# Shaping a minibinder against holo-[acyl-carrier-protein] synthase

The starting design is an 88-residue minibinder that rests two helices against the β-strands of holo-[acyl-carrier-protein] synthase from Anoxynatronum. Every structure and effect on binding here is a model's prediction, and none has been measured.

Target sequence: MIIAIGVDIVEISRIQRAMEKSPRFLERILRSSEIKRLMDKGLPVSSAAGYFAAKEAVSKVLGTGIGKIAWHEIEICHDDAGAPGVTLFGSARQIADRKGIDQILVSISHDRCSAIATALGQKMDTRG

Starting design: GDDDDGDDDDEVAQLFLNIMTAFFVQLRRAGAALDADEADRLGKVLAKPFEKEFERLLKKYSKKEIEENAEKFAEEFLRKNGYKVVPR

The two are predicted to dock like this:
Amino acid sequence: MIIAIGVDIVEISRIQRAMEKSPRFLERILRSSEIKRLMDKGLPVSSAAGYFAAKEAVSKVLGTGIGKIAWHEIEICHDDAGAPGVTLFGSARQIADRKGIDQILVSISHDRCSAIATALGQKMDTRG
Amino acid sequence: GDDDDGDDDDEVAQLFLNIMTAFFVQLRRAGAALDADEADRLGKVLAKPFEKEFERLLKKYSKKEIEENAEKFAEEFLRKNGYKVVPR
């Protein structure tokens, strides 16, 4: 059962300028595991923008936006099959629990100018 | 196989979300000047109609067929339920 949906769009050029202007930009937004994964791919700006958009979209699923929860409270991860997943920590996890959100999924796509992310918070069906 | 329920919820939900993302890509290519807040509001409004259309697709097509044609189905959803966006 879908509890909430969040969508975000970010211009890749704005992320590129942010990375150029502040060497700590990615460290402020991403966890070290996410940075390592990006670095293994050569640190593509479009992928960094995708992570940024994904975390914004997840924050909209939670109904908070970033600010009430920290960037590092959201981790974008991938399972063995390559499917993206979301892990929540701290306040973000507590908010999801209060909303009855058992799982958050995310999808990320890019066009030439933008990263687009959608996120879905769902209550797992317990039909048993 | 029979992967409509149970453990396949993640796979089905991910496929749904991928098509929804493709919808927003198509909408921007069609010239919609959506900022992030407007895109989010639209996603929230269209979530249920999109879910119903996706359930219809699952009855007619395999998950693999849907995945391979995600952009086509997103375009069809745009025409049916999206905006009549002024051409670009």

Binder helix 1 lies across the strands, pairing hydrophobic contacts with hydrogen bonds to target S107 and T118, while its R28 forms a salt bridge with target D111. Helix 2 follows the strand from target I5 to I9. Mutations always refer to the binder, and each design is compared with the parent sequence, the best one so far.

## The acidic N-terminus and helix 2

D5, in the binder's N-terminal loop, only grazes target R127. Does D5G help, hurt or make no difference?

Prediction: It makes no real difference. Glycine has no lasting contact with the target, and the aspartate seems to contribute little. The parent sequence stays.

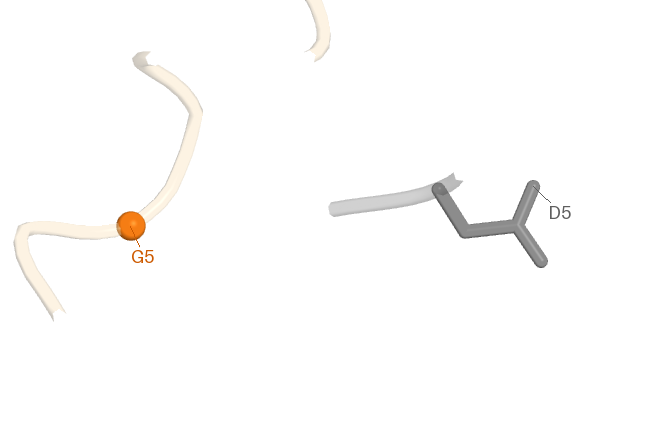
D5G, with the old binder overlaid on the new pose, the old side chain gray and the new residue orange; target residues, blue in close-ups, are too distant to appear. These views use one predicted model apiece and draw its polar contacts as dashes; the text goes by what most predictions agree on, which may be fewer bonds.

D40, in helix 2, hydrogen-bonds to the backbone of target V7 and lies against target V7 and K60. Is D40E deleterious to binding?

Prediction: Yes, and it is dropped. Glutamate forms a salt bridge with target K60, and binder L34 reaches target I9. However, the bond to V7 disappears, as do hydrogen bonds from binder K44 to the target I5 backbone and from the binder L17 backbone to target T118. In this setting, the salt bridge apparently cannot make up for a looser hold on the strand.

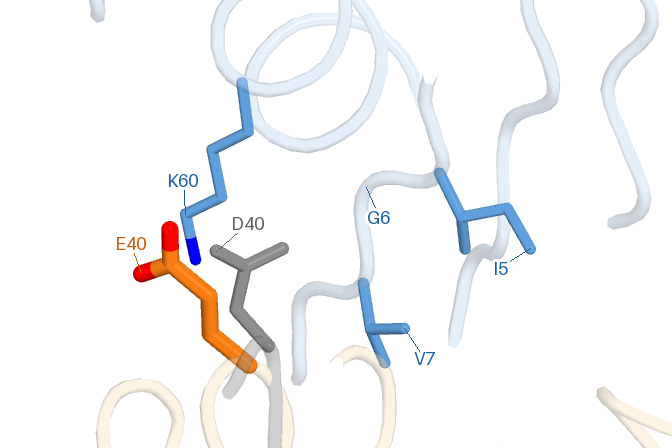
D40E beside target I5, G6, V7 and K60.

Is D5N, which removes the charge from the loop residue near target R127, worth pursuing?

Prediction: Not for binding, which is essentially unchanged. Asparagine finds no steady partner, and binder T21 loses contact with target S109 at no evident cost. Position 5 appears to need no charge.

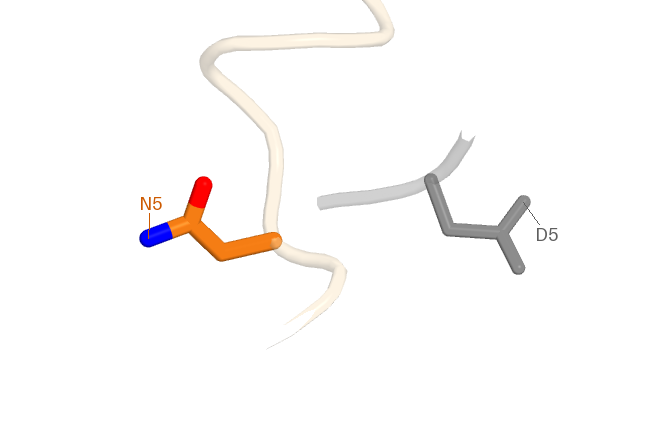
D5N, with the old binder overlaid on the new pose and no target residue close enough to draw.

Binder D9 skims target M124 and D125, A36 skims target V7, D8, I9 and K60, and D40 holds the target V7 backbone. Does D9E/A36S/D40E bind more tightly or more loosely than the parent sequence?

Prediction: More loosely, so it is set aside. S36 gains hydrogen bonds to target D8 and K60, but E9 sits near the like charge of target D125, and positions 40 and 44 again lose their bonds to the strand backbone. D40E alone could account for the decline, leaving the other mutations' effects unclear.

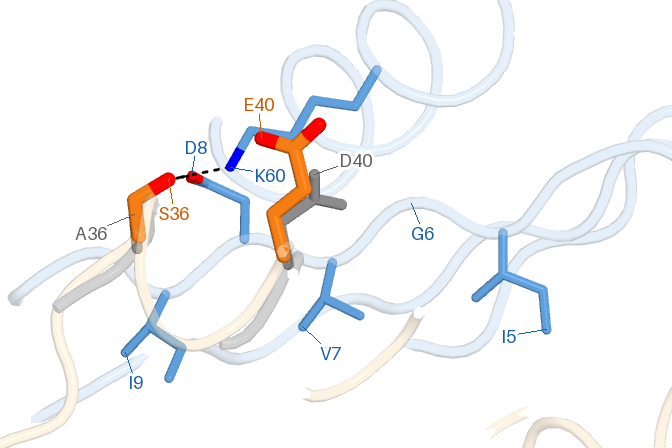
A36S and D40E with target I5 through I9 and K60.

D10, early in helix 1, hydrogen-bonds to target Q103. Does D10E raise, lower or preserve binding?

Prediction: It preserves it, and the parent sequence stands. Glutamate keeps the bond and leans against target Q103 and L105, so this site seems to accept either length. The bond from the binder L17 backbone to target T118 is lost, suggesting that it is not essential.

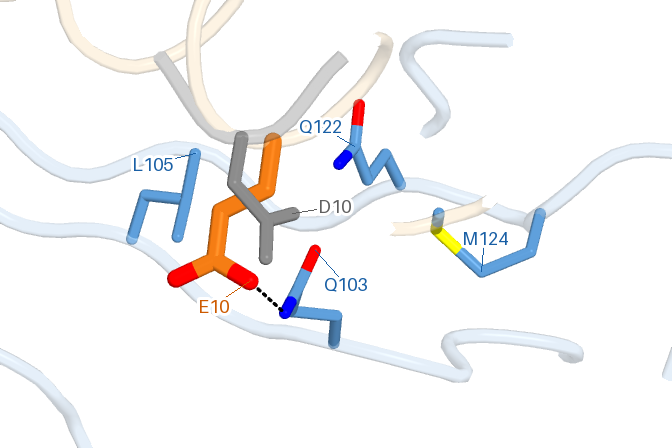
D10E among target Q103, L105, Q122 and M124.

Binder D5 lies near target R127, D10 bonds to target Q103, and D40 bonds to the target V7 backbone. Which binds more strongly, D5G/D10T/D40E or the parent sequence?

Prediction: The parent sequence, by a wide margin. G5 makes no steady contact and T10 still bonds to target Q103. E40 again trades the V7 bond for a salt bridge with target K60, and the bonds from binder L17 and K44 also go. The drop exceeds that of D40E alone, so D10T or the combination may add a penalty that the contacts do not reveal.

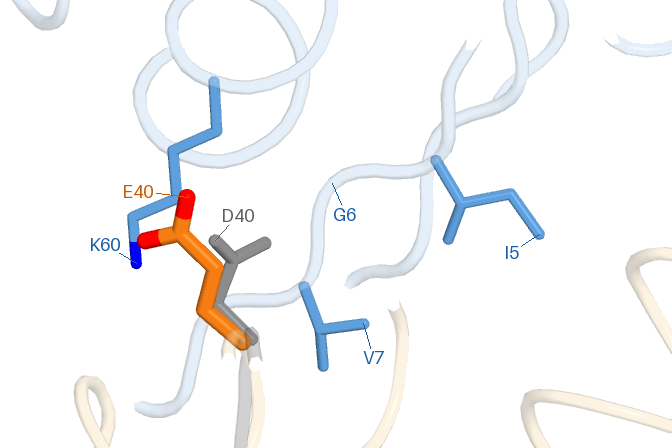
D40E within the triple mutant, beside target I5, G6, V7 and K60.

## The strand face and its rim

F24, in helix 1, rests on target V7. Is F24W helpful, harmful or neutral?

Prediction: Very harmful, and it is discarded. Tryptophan touches target V7 and I116 and hydrogen-bonds to target T118, while binder L17 loses its hold on target A119 and its bond to T118. The larger ring may disturb how the helix sits, despite making more contacts itself.

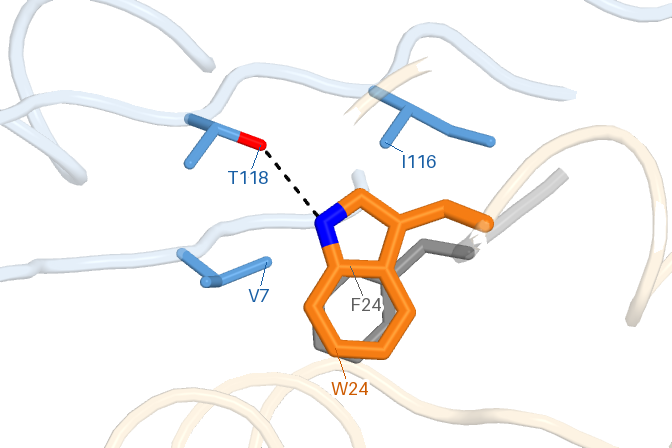
F24W with target V7, I116 and T118.

D37, in helix 2, only brushes target K60. Is D37N deleterious?

Prediction: No, it is neutral, and the parent sequence stays. Asparagine has no persistent target contact. The original charge pair is probably too distant or exposed to matter much.

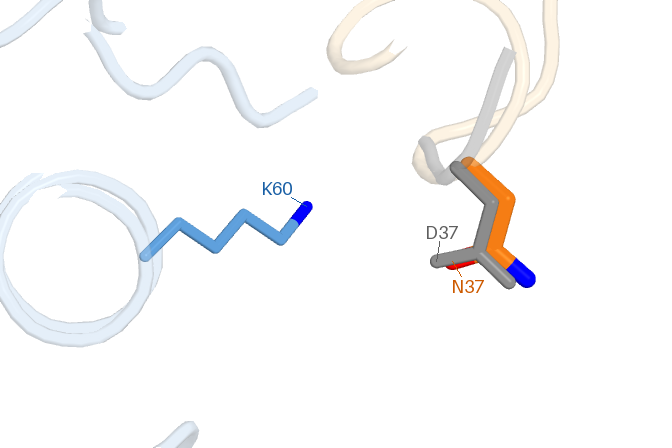
D37N near target K60.

Binder T21 hydrogen-bonds to target S107 and T118 and touches target S109 and I116. In helix 2, A47 meets target I5 and E51 grazes target I2. Is T21I/A47S/E51R worth pursuing?

Prediction: No, it binds far worse. S47 still meets target I5, and R51 lies against target I2. I21 covers target S107, I108, S109, I116 and T118 but cannot hydrogen-bond through its side chain. Burying target hydroxyls without a partner is a plausible cause, though T21I is not tested alone.

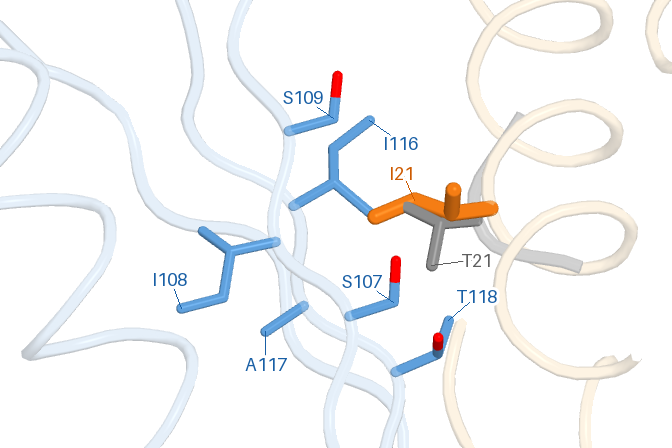
T21I over target S107, I108, S109, I116, A117 and T118.

Binder L17 covers target L105 to S107 and T118 to L120, F24 rests on target V7, and A36 sits loosely near target D8 and I9. Is binding tighter or looser with L17T/F24I/A36S?

Prediction: Tighter, and this design becomes the parent sequence. T17 keeps a smaller footprint on target V106, S107, T118 and L120. I24 meets target I9 and I116, while S36 hydrogen-bonds to target D8 and the I9 backbone. Smaller side chains may seat helix 1 better while serine secures helix 2, but the credit belongs to the set.

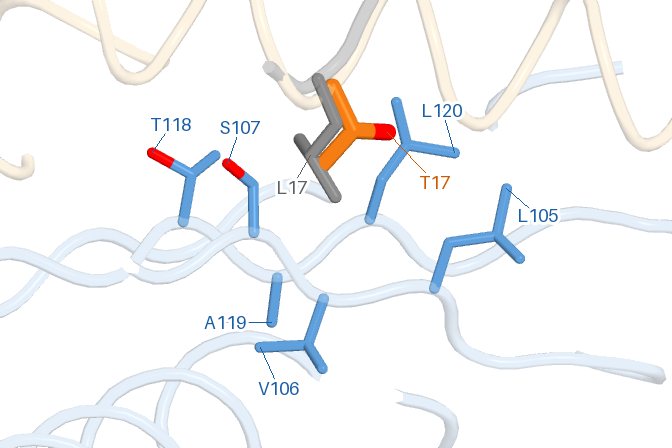
L17T against target L105, V106, S107, T118, A119 and L120.

In this parent sequence, Q14 bonds to the target V106 backbone, T17 sits between target S107 and L120, and E51 touches target I2. What does Q14M/T17L/E51K do to binding?

Prediction: It lowers it sharply, and the design is rejected. L17 regains target L105 and A119, and K51 still touches target I2. M14 lies against target L105 but gives up the backbone hydrogen bond. That lost bond, or the added bulk at position 17, could be responsible; the design does not separate the mutations.

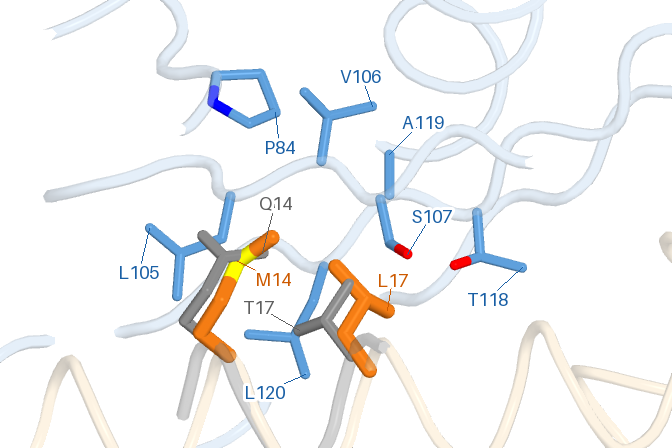
T17L and Q14M with target P84, L105 to S107 and T118 to L120.

## In and around the two helices

Q26, in helix 1, has no steady contact with the target. Which ranks higher for binding, Q26V or the parent sequence?

Prediction: The variant, which becomes the new parent sequence. Valine has no steady target contact either, while binder T17 loses target L120 and binder A47 loses target I5. The contacts do not explain the gain, which may arise within the binder's own fold.

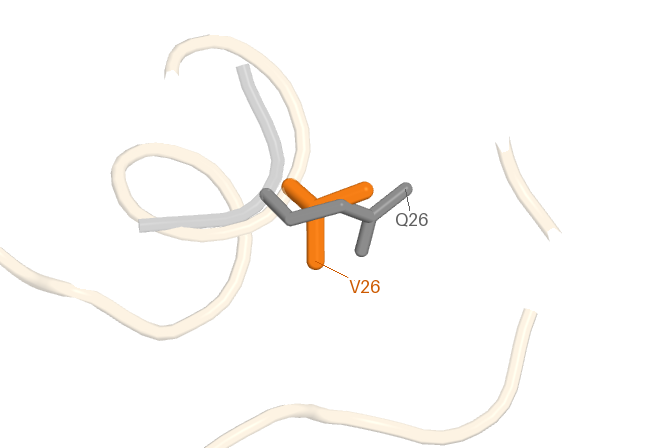
Q26V, with no target residue near enough to draw.

D40 still bonds to the target V7 backbone and touches target K60. With L17T/F24I/Q26V/A36S in place, does D40E help, hurt or do neither?

Prediction: Neither, so aspartate stays. Here glutamate keeps the V7 backbone bond and lies along target G6 and V7, although binder K44 again loses its bond to target I5. Every earlier E40 design loses the V7 bond and fares worse, suggesting that this bond matters more than the choice of acid.

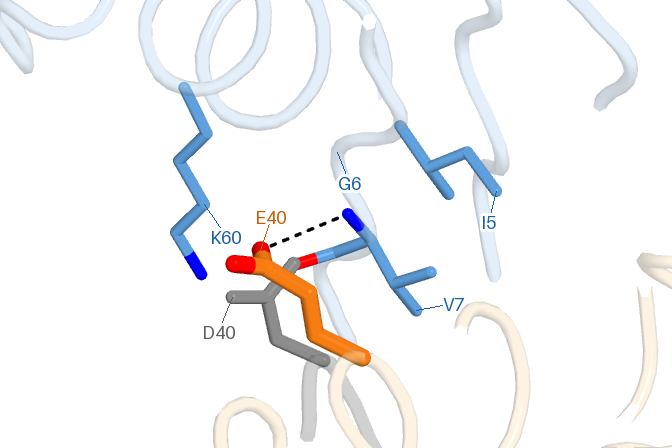
D40E in the updated parent sequence, beside target I5, G6, V7 and K60.

Binder D9 now has no steady partner, I24 contacts target I9 and I116, and loop residue D35 grazes target I9. Is D9S/I24T/D35N detrimental?

Prediction: No, it is neutral, and is not carried forward. S9 remains free, N35 still grazes target I9, and T24 keeps both of isoleucine's contacts. Threonine's similar branched shape may be enough here.

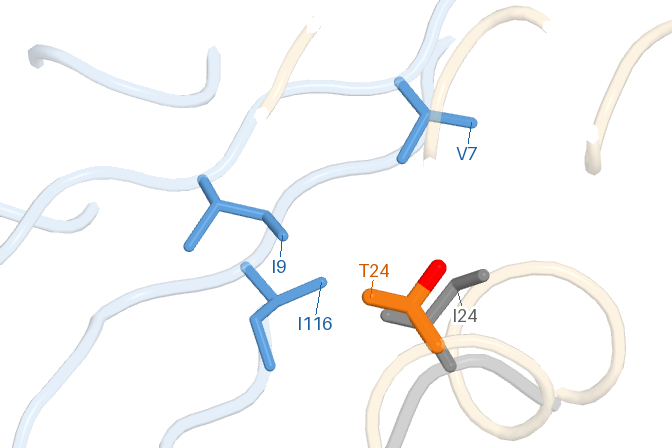
I24T with target V7, I9 and I116.

Binder M20 rests on target I5, T21 bonds to target S107 and T118, and D40 bonds to the target V7 backbone. Is M20S/T21S/D40F worth taking further?

Prediction: No, binding is much worse. The model cannot place this binder reliably, so its contacts cannot be read. Shrinking two helix 1 side chains while replacing a hydrogen-bonding acid with a bulky ring probably undermines both helices' footing, but no single mutation can be blamed.

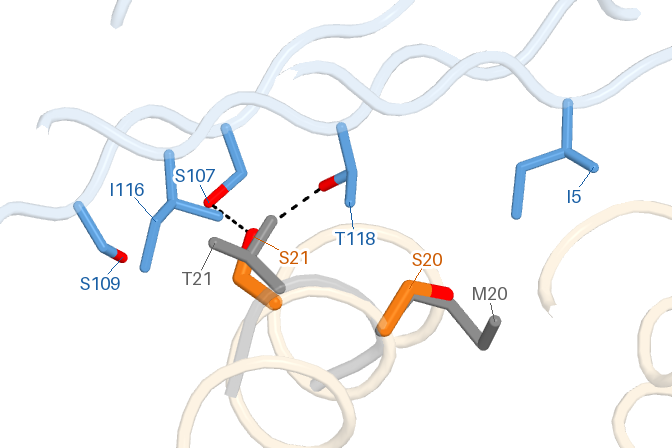
T21S and M20S in an uncertain pose, with target I5, S107, S109, I116 and T118.

Would D9E, which lengthens an unpartnered helix 1 residue, tighten or loosen binding?

Prediction: Neither; it binds about as well, and the parent sequence stays. Glutamate reaches target M124, but this peripheral loop contact seems to add little.

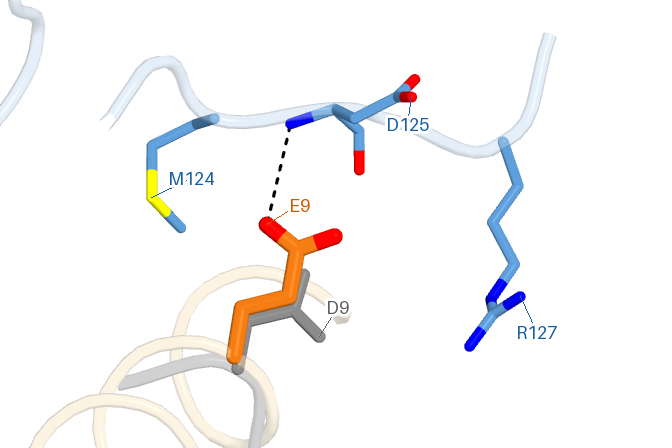
D9E near target M124, D125 and R127.

A13, in helix 1, makes only glancing contact with target L105 and Q122. Does A13N raise, lower or preserve binding?

Prediction: It preserves it, and is not adopted. Asparagine lies against target Q122 and hydrogen-bonds to it, perhaps merely replacing bonds that both would make with water.

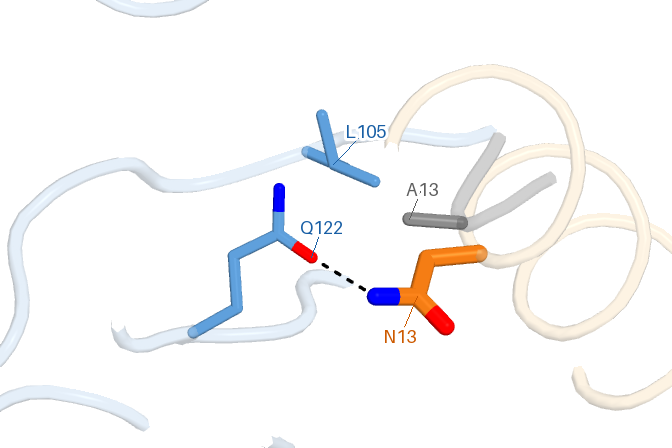
A13N beside target L105 and Q122.

## What the target asks of a binder

The best design carries L17T/F24I/Q26V/A36S. It is predicted to bind better than the starting design, with a confidently modelled interface.

Final design: GDDDDGDDDDEVAQLFTNIMTAFIVVLRRAGAALDSDEADRLGKVLAKPFEKEFERLLKKYSKKEIEENAEKFAEEFLRKNGYKVVPR

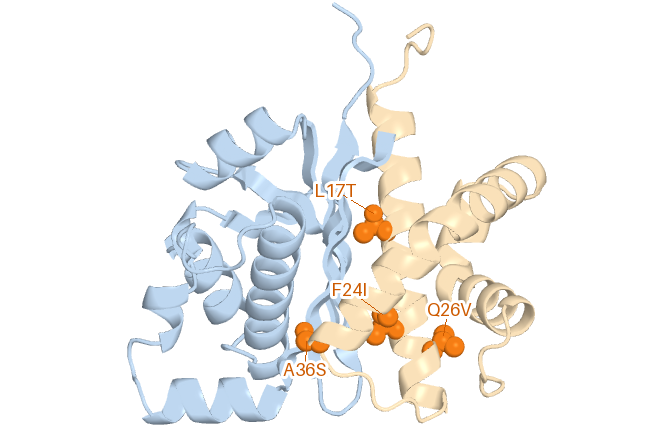
The whole final complex, with the target pale blue, the binder pale orange and side chains that differ from the start as orange spheres.

On helix 1, the predictions favor a mix of nonpolar cover and polar anchors. Binder F16 and M20 cover target I2, L120 and I5. Binder Q14 bonds to the target V106 backbone, N18 and T21 pair with target S107, T21 also pairs with target T118, and R28 meets target D111. Several of these are never varied, so their role is inferred from the model alone. Compact, branched side chains appear to suit positions 17 and 24, and valine is favored at 26 for reasons the interface does not show.

On helix 2, the predictions favor side chains that hydrogen-bond along the target's strand: serine at 36 for target D8 and I9, and an acid at 40 that reaches the target V7 backbone, with binder K44 bonding to target I5 nearby.

The predictions argue against tryptophan at 24, against trading the V7 backbone bond for a salt bridge to target K60 and, less certainly, against nonpolar replacements at 14, 21 and 40. The single mutations tried at binder positions 5, 9, 10, 13 and 37 bring no predicted gain, even when they add a contact.